The starting design is a 65-residue minibinder that lays its second strand, the following loop and its second helix against thymidylate kinase from Bacillales.

Target sequence: MDEKQAKLIVFEGAGRSGKSTLIHLVKNALEKRGMQTTFTEWNSYPSIQRIINQKKVDSSFTPLTYCLLHLAEFALRYEEIIQPALKKADVVLADRWVYTAWTRDSARGIENEYVRQCYQFAKKPDCVFYIEVPSDIALQRHIQTKPFFGYNAGVDIWPDRTKEEAFLLYHQHITQHYSLIAEEENFVVLNGLESSENLLHQALEHLKSNGFIACEESFK

Starting binder: NEDNEEAIAELLEELEAFLSEQGIDFSELEIKGDTFKYDPSWFPEESDAFDEFIEFAERFRALKA

Modelled complex:
């Protein structure tokens, strides 16, 4: 007996790529087509997130505890939220996947093959949209909307640099790694400089063309 | 030192204003040593406000060093 399984659609990008806006637009468009969607996002399992966020406040992470706590968060969320959603929904939309860990933990000096092996239990996505933005543009977007550079900007890696310099170095490092992963894993690369409407159109056309969602027809 | 004490007082005044903007009474803040106790109910996850709170914590720790 074959059980129906949701399509897993992942969105990846370095900071300030416009990823969250695109996910929201895609989710709404799929639901307007009558599809049931489930949304999941990185570092959102309540009990582990509490620990992770306190360590961000304390500035008490090492690269190892950063890696292992995010892995534990993902593993619990995968078992208790994602796997059940894959059996019930039509589509699971994920804001970040294992590729976020591949890039972020490698940037902190954890050996890349080790990180990949830690996450090998995760389902391979049916589609990954990678929203690419040049690092200088990402910095300008950040400064205009968010005057503070939290842990996701990589300031823990380069404490002797200015926060702007650390943001650029981290974003460049992450983006270089994403470019390699995108080729390796056949990501759908989207230009984050385009309008949200254009990005939505490209995403929906890809999903239709690959049979992940039904093509709209002139039905009455 | 006395310069740090004045700087800490100014920082905590700024933090009180920030928490008030978020709807949080400063009396709810727990300070433990050189850090603040995080309360998950205060901020949306991975929000601009949480990142700002992290920077207050960083400044406080630097002044306490």
């Amino acid at each position: 007996m074959d059980e129906k399984q949701a399509k897993l659609i992942v969105f990846e990008g370095a900071g300030r790529s416009g990823k969250s806006t695109l996910i929201h637009l895609v989710k709404n468009a799929l639901e307007k087509r009558g599809m049931q969607t489930t949304f999941t996002e990185w570092n959102s399992y309540p009990s582990i997130q509490r620990i992770i966020n306190q360590k961000k406040v304390d500035s008490s992470f090492t690269p190892l505890t950063y890696c292992l706590l995010h892995l534990a968060e993902f593993a619990l969320r995968y078992e208790e939220i994602i796997q059940p959603a894959l059996k019930k929904a039509d589509v699971v939309l994920a804001d970040r996947w294992v590729y976020t860990a591949w890039t972020r933990d490698s940037a902190r000096g954890i050996e890349n093959e080790y990180v990949r092996q830690c996450y090998q239990f995760a389902k391979k996505p049916d589609c990954v949209f990678y929203i690419e933005v040049p690092s200088d543009i990402a910095l300008q977007r950040h400064i205009q909307t968010k005057p503070f550079f939290g842990y996701n900007a990589g300031v823990d890696i380069w404490p002797d640099r200015t926060k702007e310099e650390a943001f650029l170095l981290y974003h460049q490092h992450i983006t270089q790694h994403y470019s390699l992963i995108a080729e390796e894993e056949n990501f759908v690369v989207l230009n984050g400089l385009e309008s949200s409407e254009n990005l939505l159109h490209q995403a929906l056309e890809h999903l239709k063309s690959n049979g992940f969602i039904a093509c709209e027809e002139s039905f009455k | 030192n006395e310069d740090n004490e004045e700087a800490i007082a100014e920082l905590l005044e700024e933090l009180e204003a920030f928490l008030s903007e978020q709807g949080i009474d400063f009396s709810e803040l727990e300070i433990k040593g050189d850090t603040f106790k995080y309360d998950p109910s205060w901020f949306p996850e991975e929000s601009d406000a949480f990142d700002e709170f992290i920077e207050f914590a960083e400044r406080f720790r630097a002044l306490k060093a």

The strand runs beside target Q54 and D58, while binder Y38 and F50 both touch target N53 and V57. Acidic side chains on the binder helix reach target K146 and K163. All structures and binding outcomes here are predictions, with no measurements behind them. Each step alters the incumbent, the best design so far.

## Step 1: Positions 48 and 57

Relative to the incumbent, D48->Q with A57->L seems to strongly disfavor complex formation in the prediction. Glutamine cannot keep the salt bridge to target K146, and leucine may crowd target V57. The variant has no reliable placement, so both explanations are inferences.

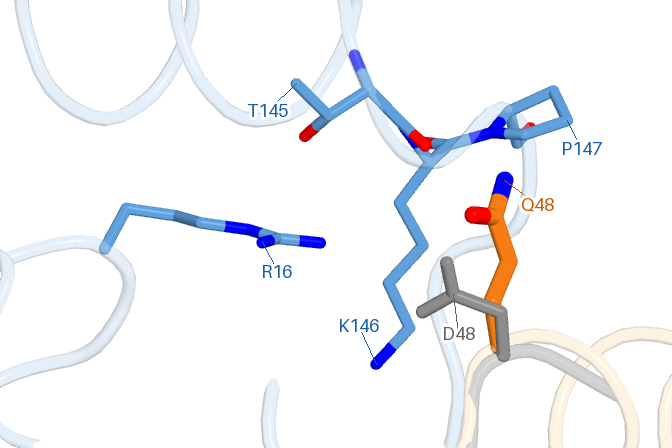
D48->Q overlaid on the incumbent's pose near target R16 and K146, with the old side chain gray, the new one orange and target residues blue. These views use one predicted model apiece and draw its polar contacts as dashes; the text follows the consensus of the predictions, so the two can differ.

## Step 2: Positions 50 and 54

F50->A with I54->Q makes the predicted interaction much weaker. Both original helix residues rest against target K56 and V57. A methyl group and a polar amide probably cover this patch poorly, though no dependable structure confirms it.

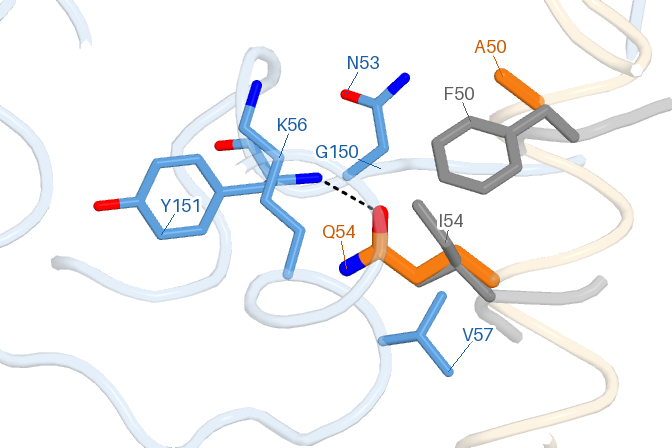
F50->A and I54->Q beside target N53, K56 and V57.

## Step 3: Positions 37 and 50

K37->V with F50->I is likely a major setback. Binder K37 only grazes target Q54, whereas F50 spans target N53, K56 and V57. Losing the broad ring is a plausible cause, but the changes are not separated and the new arrangement is uncertain.

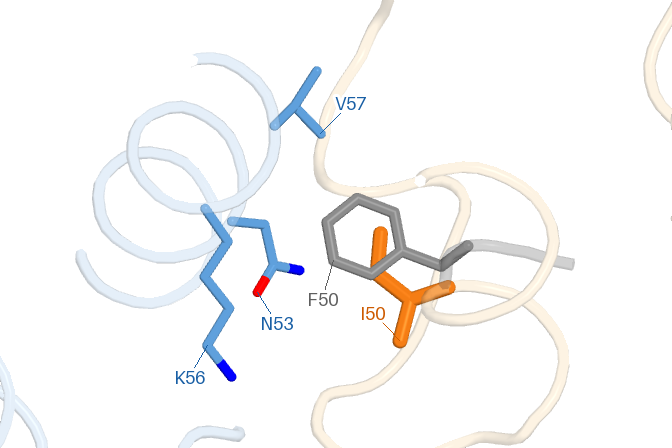
F50->I beside target N53, K56 and V57.

## Step 4: Positions 36 and 57

F36->G with A57->E is predicted to strongly disfavor complex formation, leaving no clear binding geometry. Glycine may loosen the strand whose backbone bonds to target Q54, while glutamate puts a charge where alanine touches the nonpolar target V57.

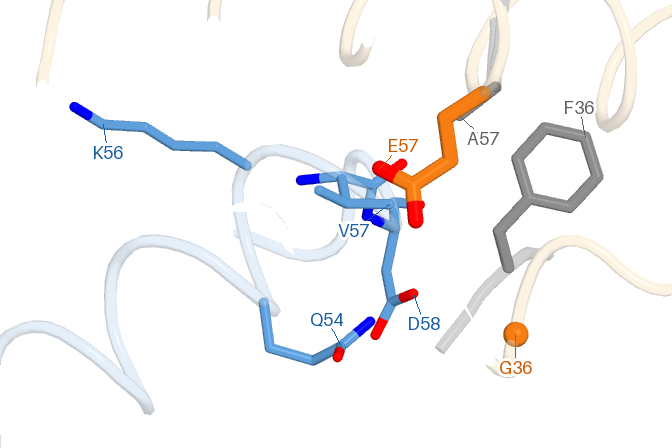
F36->G and A57->E overlaid on the incumbent's pose near target Q54 and V57.

## Step 5: Positions 45 and 57

E45->D with A57->E makes the computed interaction much weaker. Binder E45 lies against target Q49, near the like charge of target E41; where aspartate settles is unclear. The recurrence of A57->E casts suspicion on that change without isolating it.

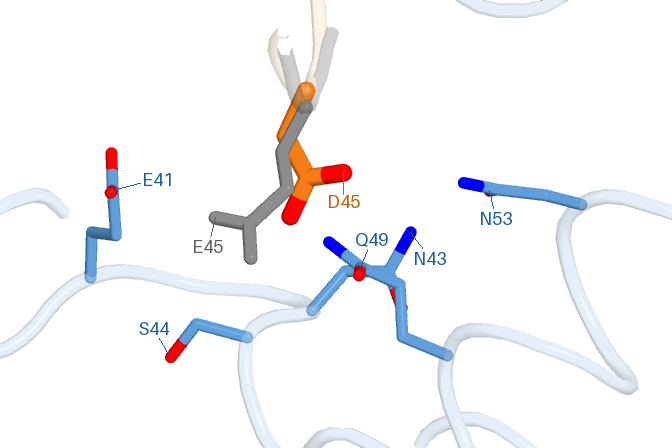
E45->D overlaid on the incumbent's pose near target E41, N43 and Q49.

## Step 6: Positions 35 and 61

T35->W with R61->L is likely a large setback. Binder T35 hydrogen-bonds to target D58, and R61 to the backbone of target V57 and D58. The hydrophobic replacements presumably forfeit these bonds, although the variant cannot be placed reliably.

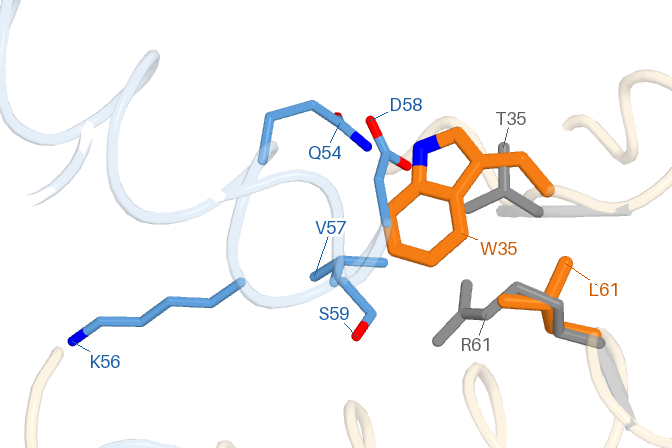
T35->W and R61->L overlaid on the incumbent's pose near target V57 and D58.

## Step 7: Positions 38 and 40

Y38->F with P40->G is predicted to strongly favor complex formation, and both loop changes carry forward. Phenylalanine gives up tyrosine's hydrogen bond to target N53 but still sits against target N53, Q54 and V57. Glycine trades proline's contact with target R50 for a backbone bond to target N53.

Binder F43 also gains a backbone bond to target N53, and binder K37 and D39 form salt bridges with target D58 and R50, respectively. Binder E45 escapes the repulsion of target E41, while A57 loses touch with target V57. Removing the rigid proline may let the loop settle, but the credit belongs to the pair.

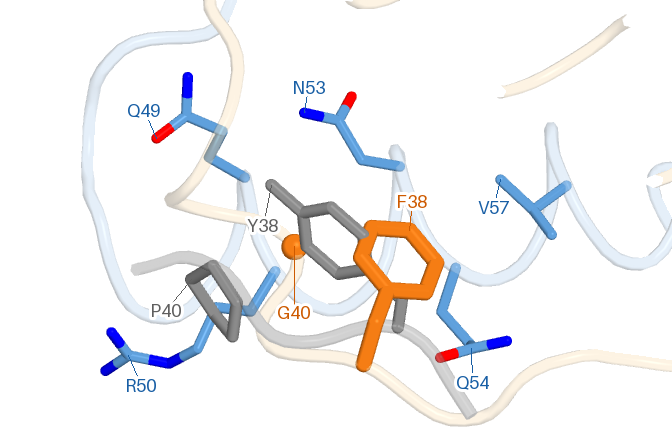
Y38->F and P40->G beside target R50, N53, Q54 and V57.

## Step 8: Position 61

R61->K makes the predicted interaction neither stronger nor weaker, so arginine stays. The hydrogen bond shifts from the backbone of target V57 to that of target D58, suggesting that either long, positive donor serves.

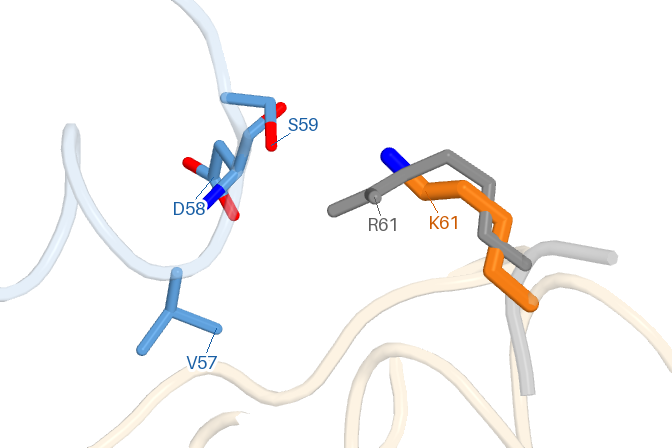
R61->K beside target V57, D58 and S59.

## Step 9: Position 45

E45->R is likely a setback. In the incumbent, this glutamate now forms salt bridges with target K56 and R104 and hydrogen bonds with target N43 and N152. Arginine instead engages target E41 and the backbone of target W42, and binder F43 loses its bond to target N53. The site appears to prefer an acid.

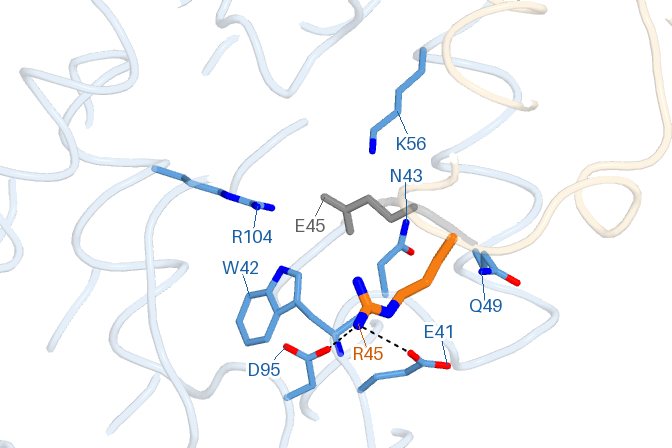
E45->R among target E41, W42, K56 and R104.

## Step 10: Position 46

E46->Q seems to disfavor formation of the modelled complex. The loop glutamate pairs with target K19, R96 and R104, which neutral glutamine hardly contacts. Since the two are similar in size, charge probably matters here, despite the nearby acidic target D95.

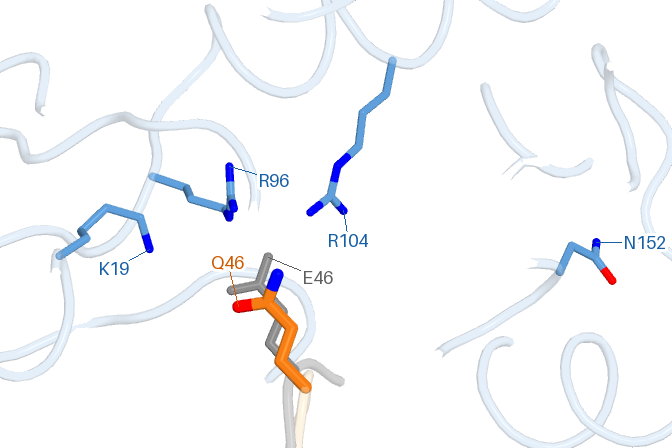
E46->Q beside target K19, R96 and R104.

## Step 11: Position 37

K37->L makes the predicted interaction weaker. Leucine loses the salt bridge to target D58 and merely brushes target Q54. Binder T35 also lets go of target D58, suggesting that lysine helps hold this stretch of strand in place.

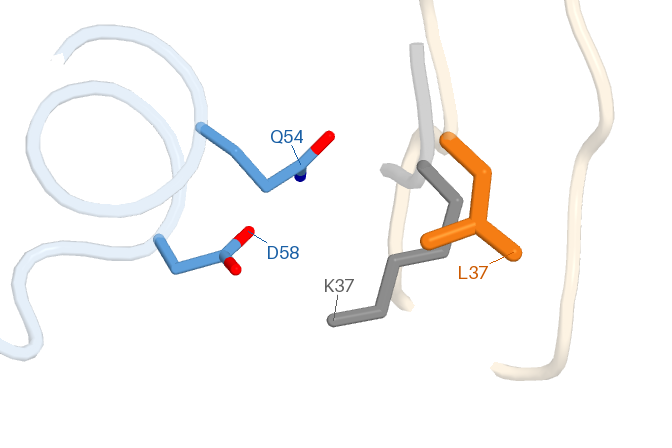
K37->L beside target Q54 and D58.

## Step 12: Positions 35 and 51

T35->H with D51->I is likely a step backward. The direct contacts do not explain it: histidine still bonds to target D58, and isoleucine still meets target F148, F149 and G150. The cost may lie elsewhere, as binder K37 and E46 lose their respective bridges to target D58 and K19.

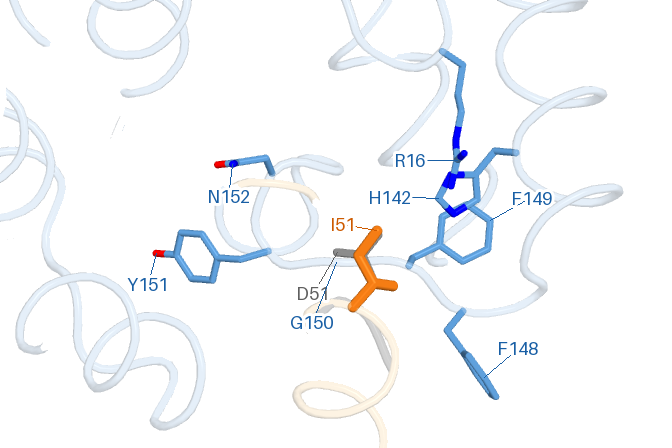
D51->I beside target F148, F149 and G150.

## Step 13: Positions 36 and 50

F36->Y with F50->V is expected to strongly disfavor complex formation, and no trustworthy arrangement emerges. Binder F36 bonds to target Q54 through its backbone, as tyrosine also could. Suspicion falls more on valine, which offers target N53, K56 and V57 less surface than the ring.

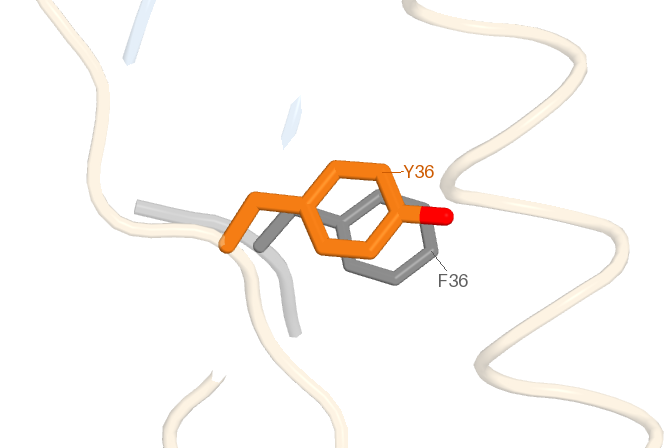
F36->Y, with no target residue close enough to be drawn.

## Step 14: Positions 45 and 51

E45->W with D51->Y makes the computed interaction much weaker. Tryptophan cannot form salt bridges with target K56 and R104, and tyrosine may crowd the target loop at F148 to G150. With the binding geometry unresolved, either could be responsible.

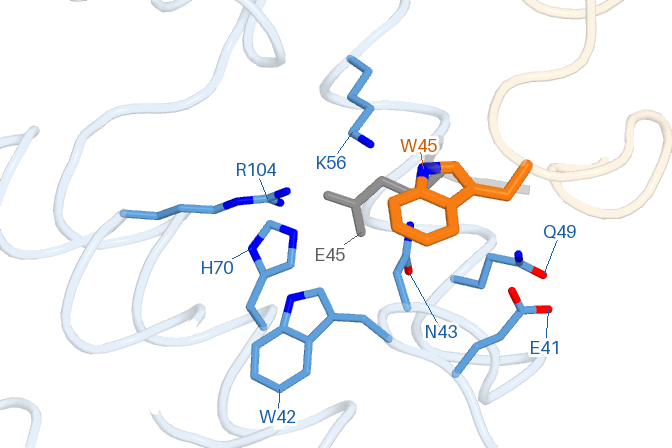
E45->W among target N43, K56 and R104.

## Step 15: Positions 48 and 51

D48->Y with D51->R is likely a severe setback. Binder D48 pairs with target R16 and leans on target K146, while D51 adjoins target F148. Removing two acids and adding a positive charge probably suits this basic region poorly, though the new contacts are uncertain.

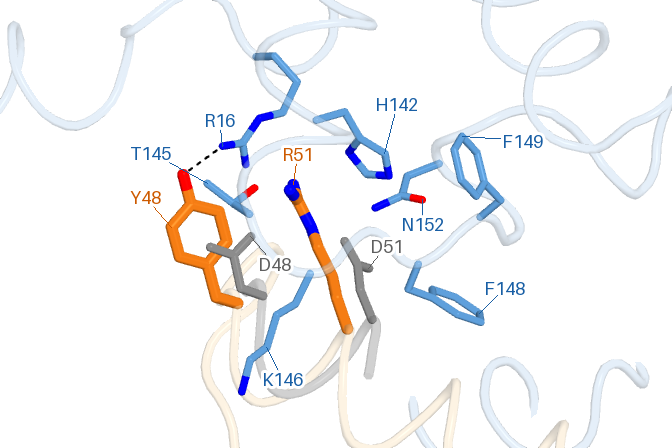
D48->Y and D51->R near target R16, K146 and F148.

## Step 16: Positions 51 and 55

D51->M with E55->R seems to strongly disfavor formation of the modelled complex. Both still touch target F148, but methionine exchanges target F149 and G150 for H142. Arginine loses glutamate's bond to the target F149 backbone and its bridge to target K163, which it may repel. Binder K37 and E46 each lose a salt bridge too.

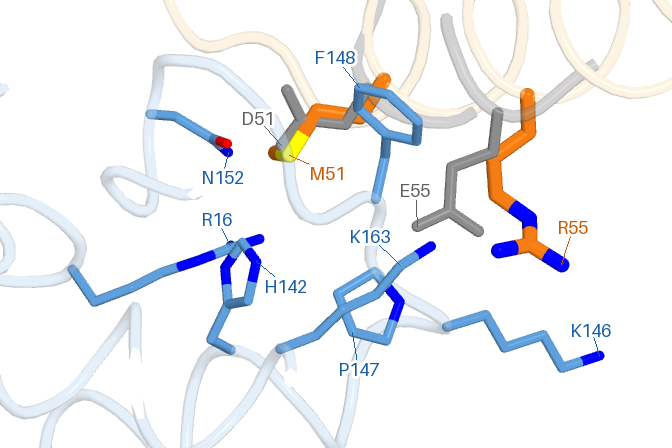
D51->M and E55->R near target H142, F148 and K163.

## Step 17: Positions 38 and 46

F38->T with E46->L makes the predicted interaction much weaker, with no convincing fit. Threonine lacks the ring that covers target N53, Q54 and V57, and leucine cannot pair with target K19, R96 or R104. Both losses may contribute.

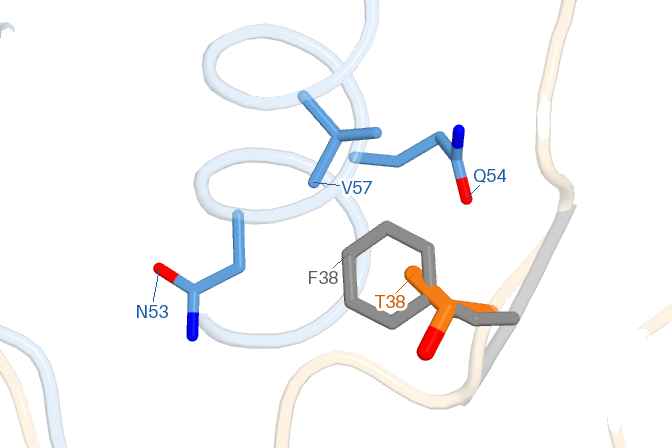
F38->T beside target N53, Q54 and V57.

## Step 18: Position 45

E45->D is likely an improvement, and it carries forward. Aspartate keeps the bond to target N43 and the bridge to target K56, and a side-chain hydrogen bond to target N152 replaces the backbone one. It gives up target R104, and binder E46 loses target K19, so the gain may reflect a better fit of the shorter acid. The same change fares badly in step 5, but there it comes with A57->E and the earlier loop.

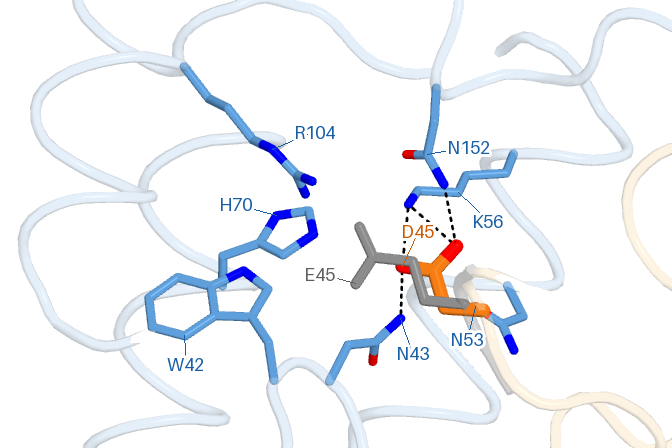
E45->D among target N43, K56, R104 and N152.

## What the target wants

The best design combines Y38->F, P40->G and E45->D, and its predicted binding is far better than that of the start.

Final binder: NEDNEEAIAELLEELEAFLSEQGIDFSELEIKGDTFKFDGSWFPDESDAFDEFIEFAERFRALKA

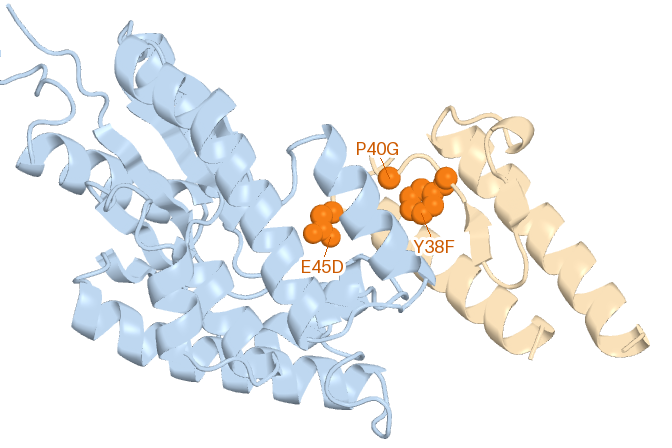
The final complex, with the target pale blue, the binder pale orange and the side chains that differ from the start as orange spheres.

The predictions favor aromatic rings at binder positions 38 and 50, covering the target helix around N53 and V57. Alongside F38, they favor glycine at 40, in a loop whose backbone bonds to target N53.

Around this center, they favor complementary charges. Binder D45 meets target K56, E46 meets target R96 and R104, D48 meets target R16, and E55 and E58 meet target K163. Binder T35 and K37 hold target D58, while either arginine or lysine serves at 61.

The clearest things to avoid are reversing the charge at binder position 45 and removing it at 37 or 46. Paired changes also argue, less directly, against shrinking the two rings, replacing the acids at 48, 51 and 55, or putting a bulky or charged side chain at 57.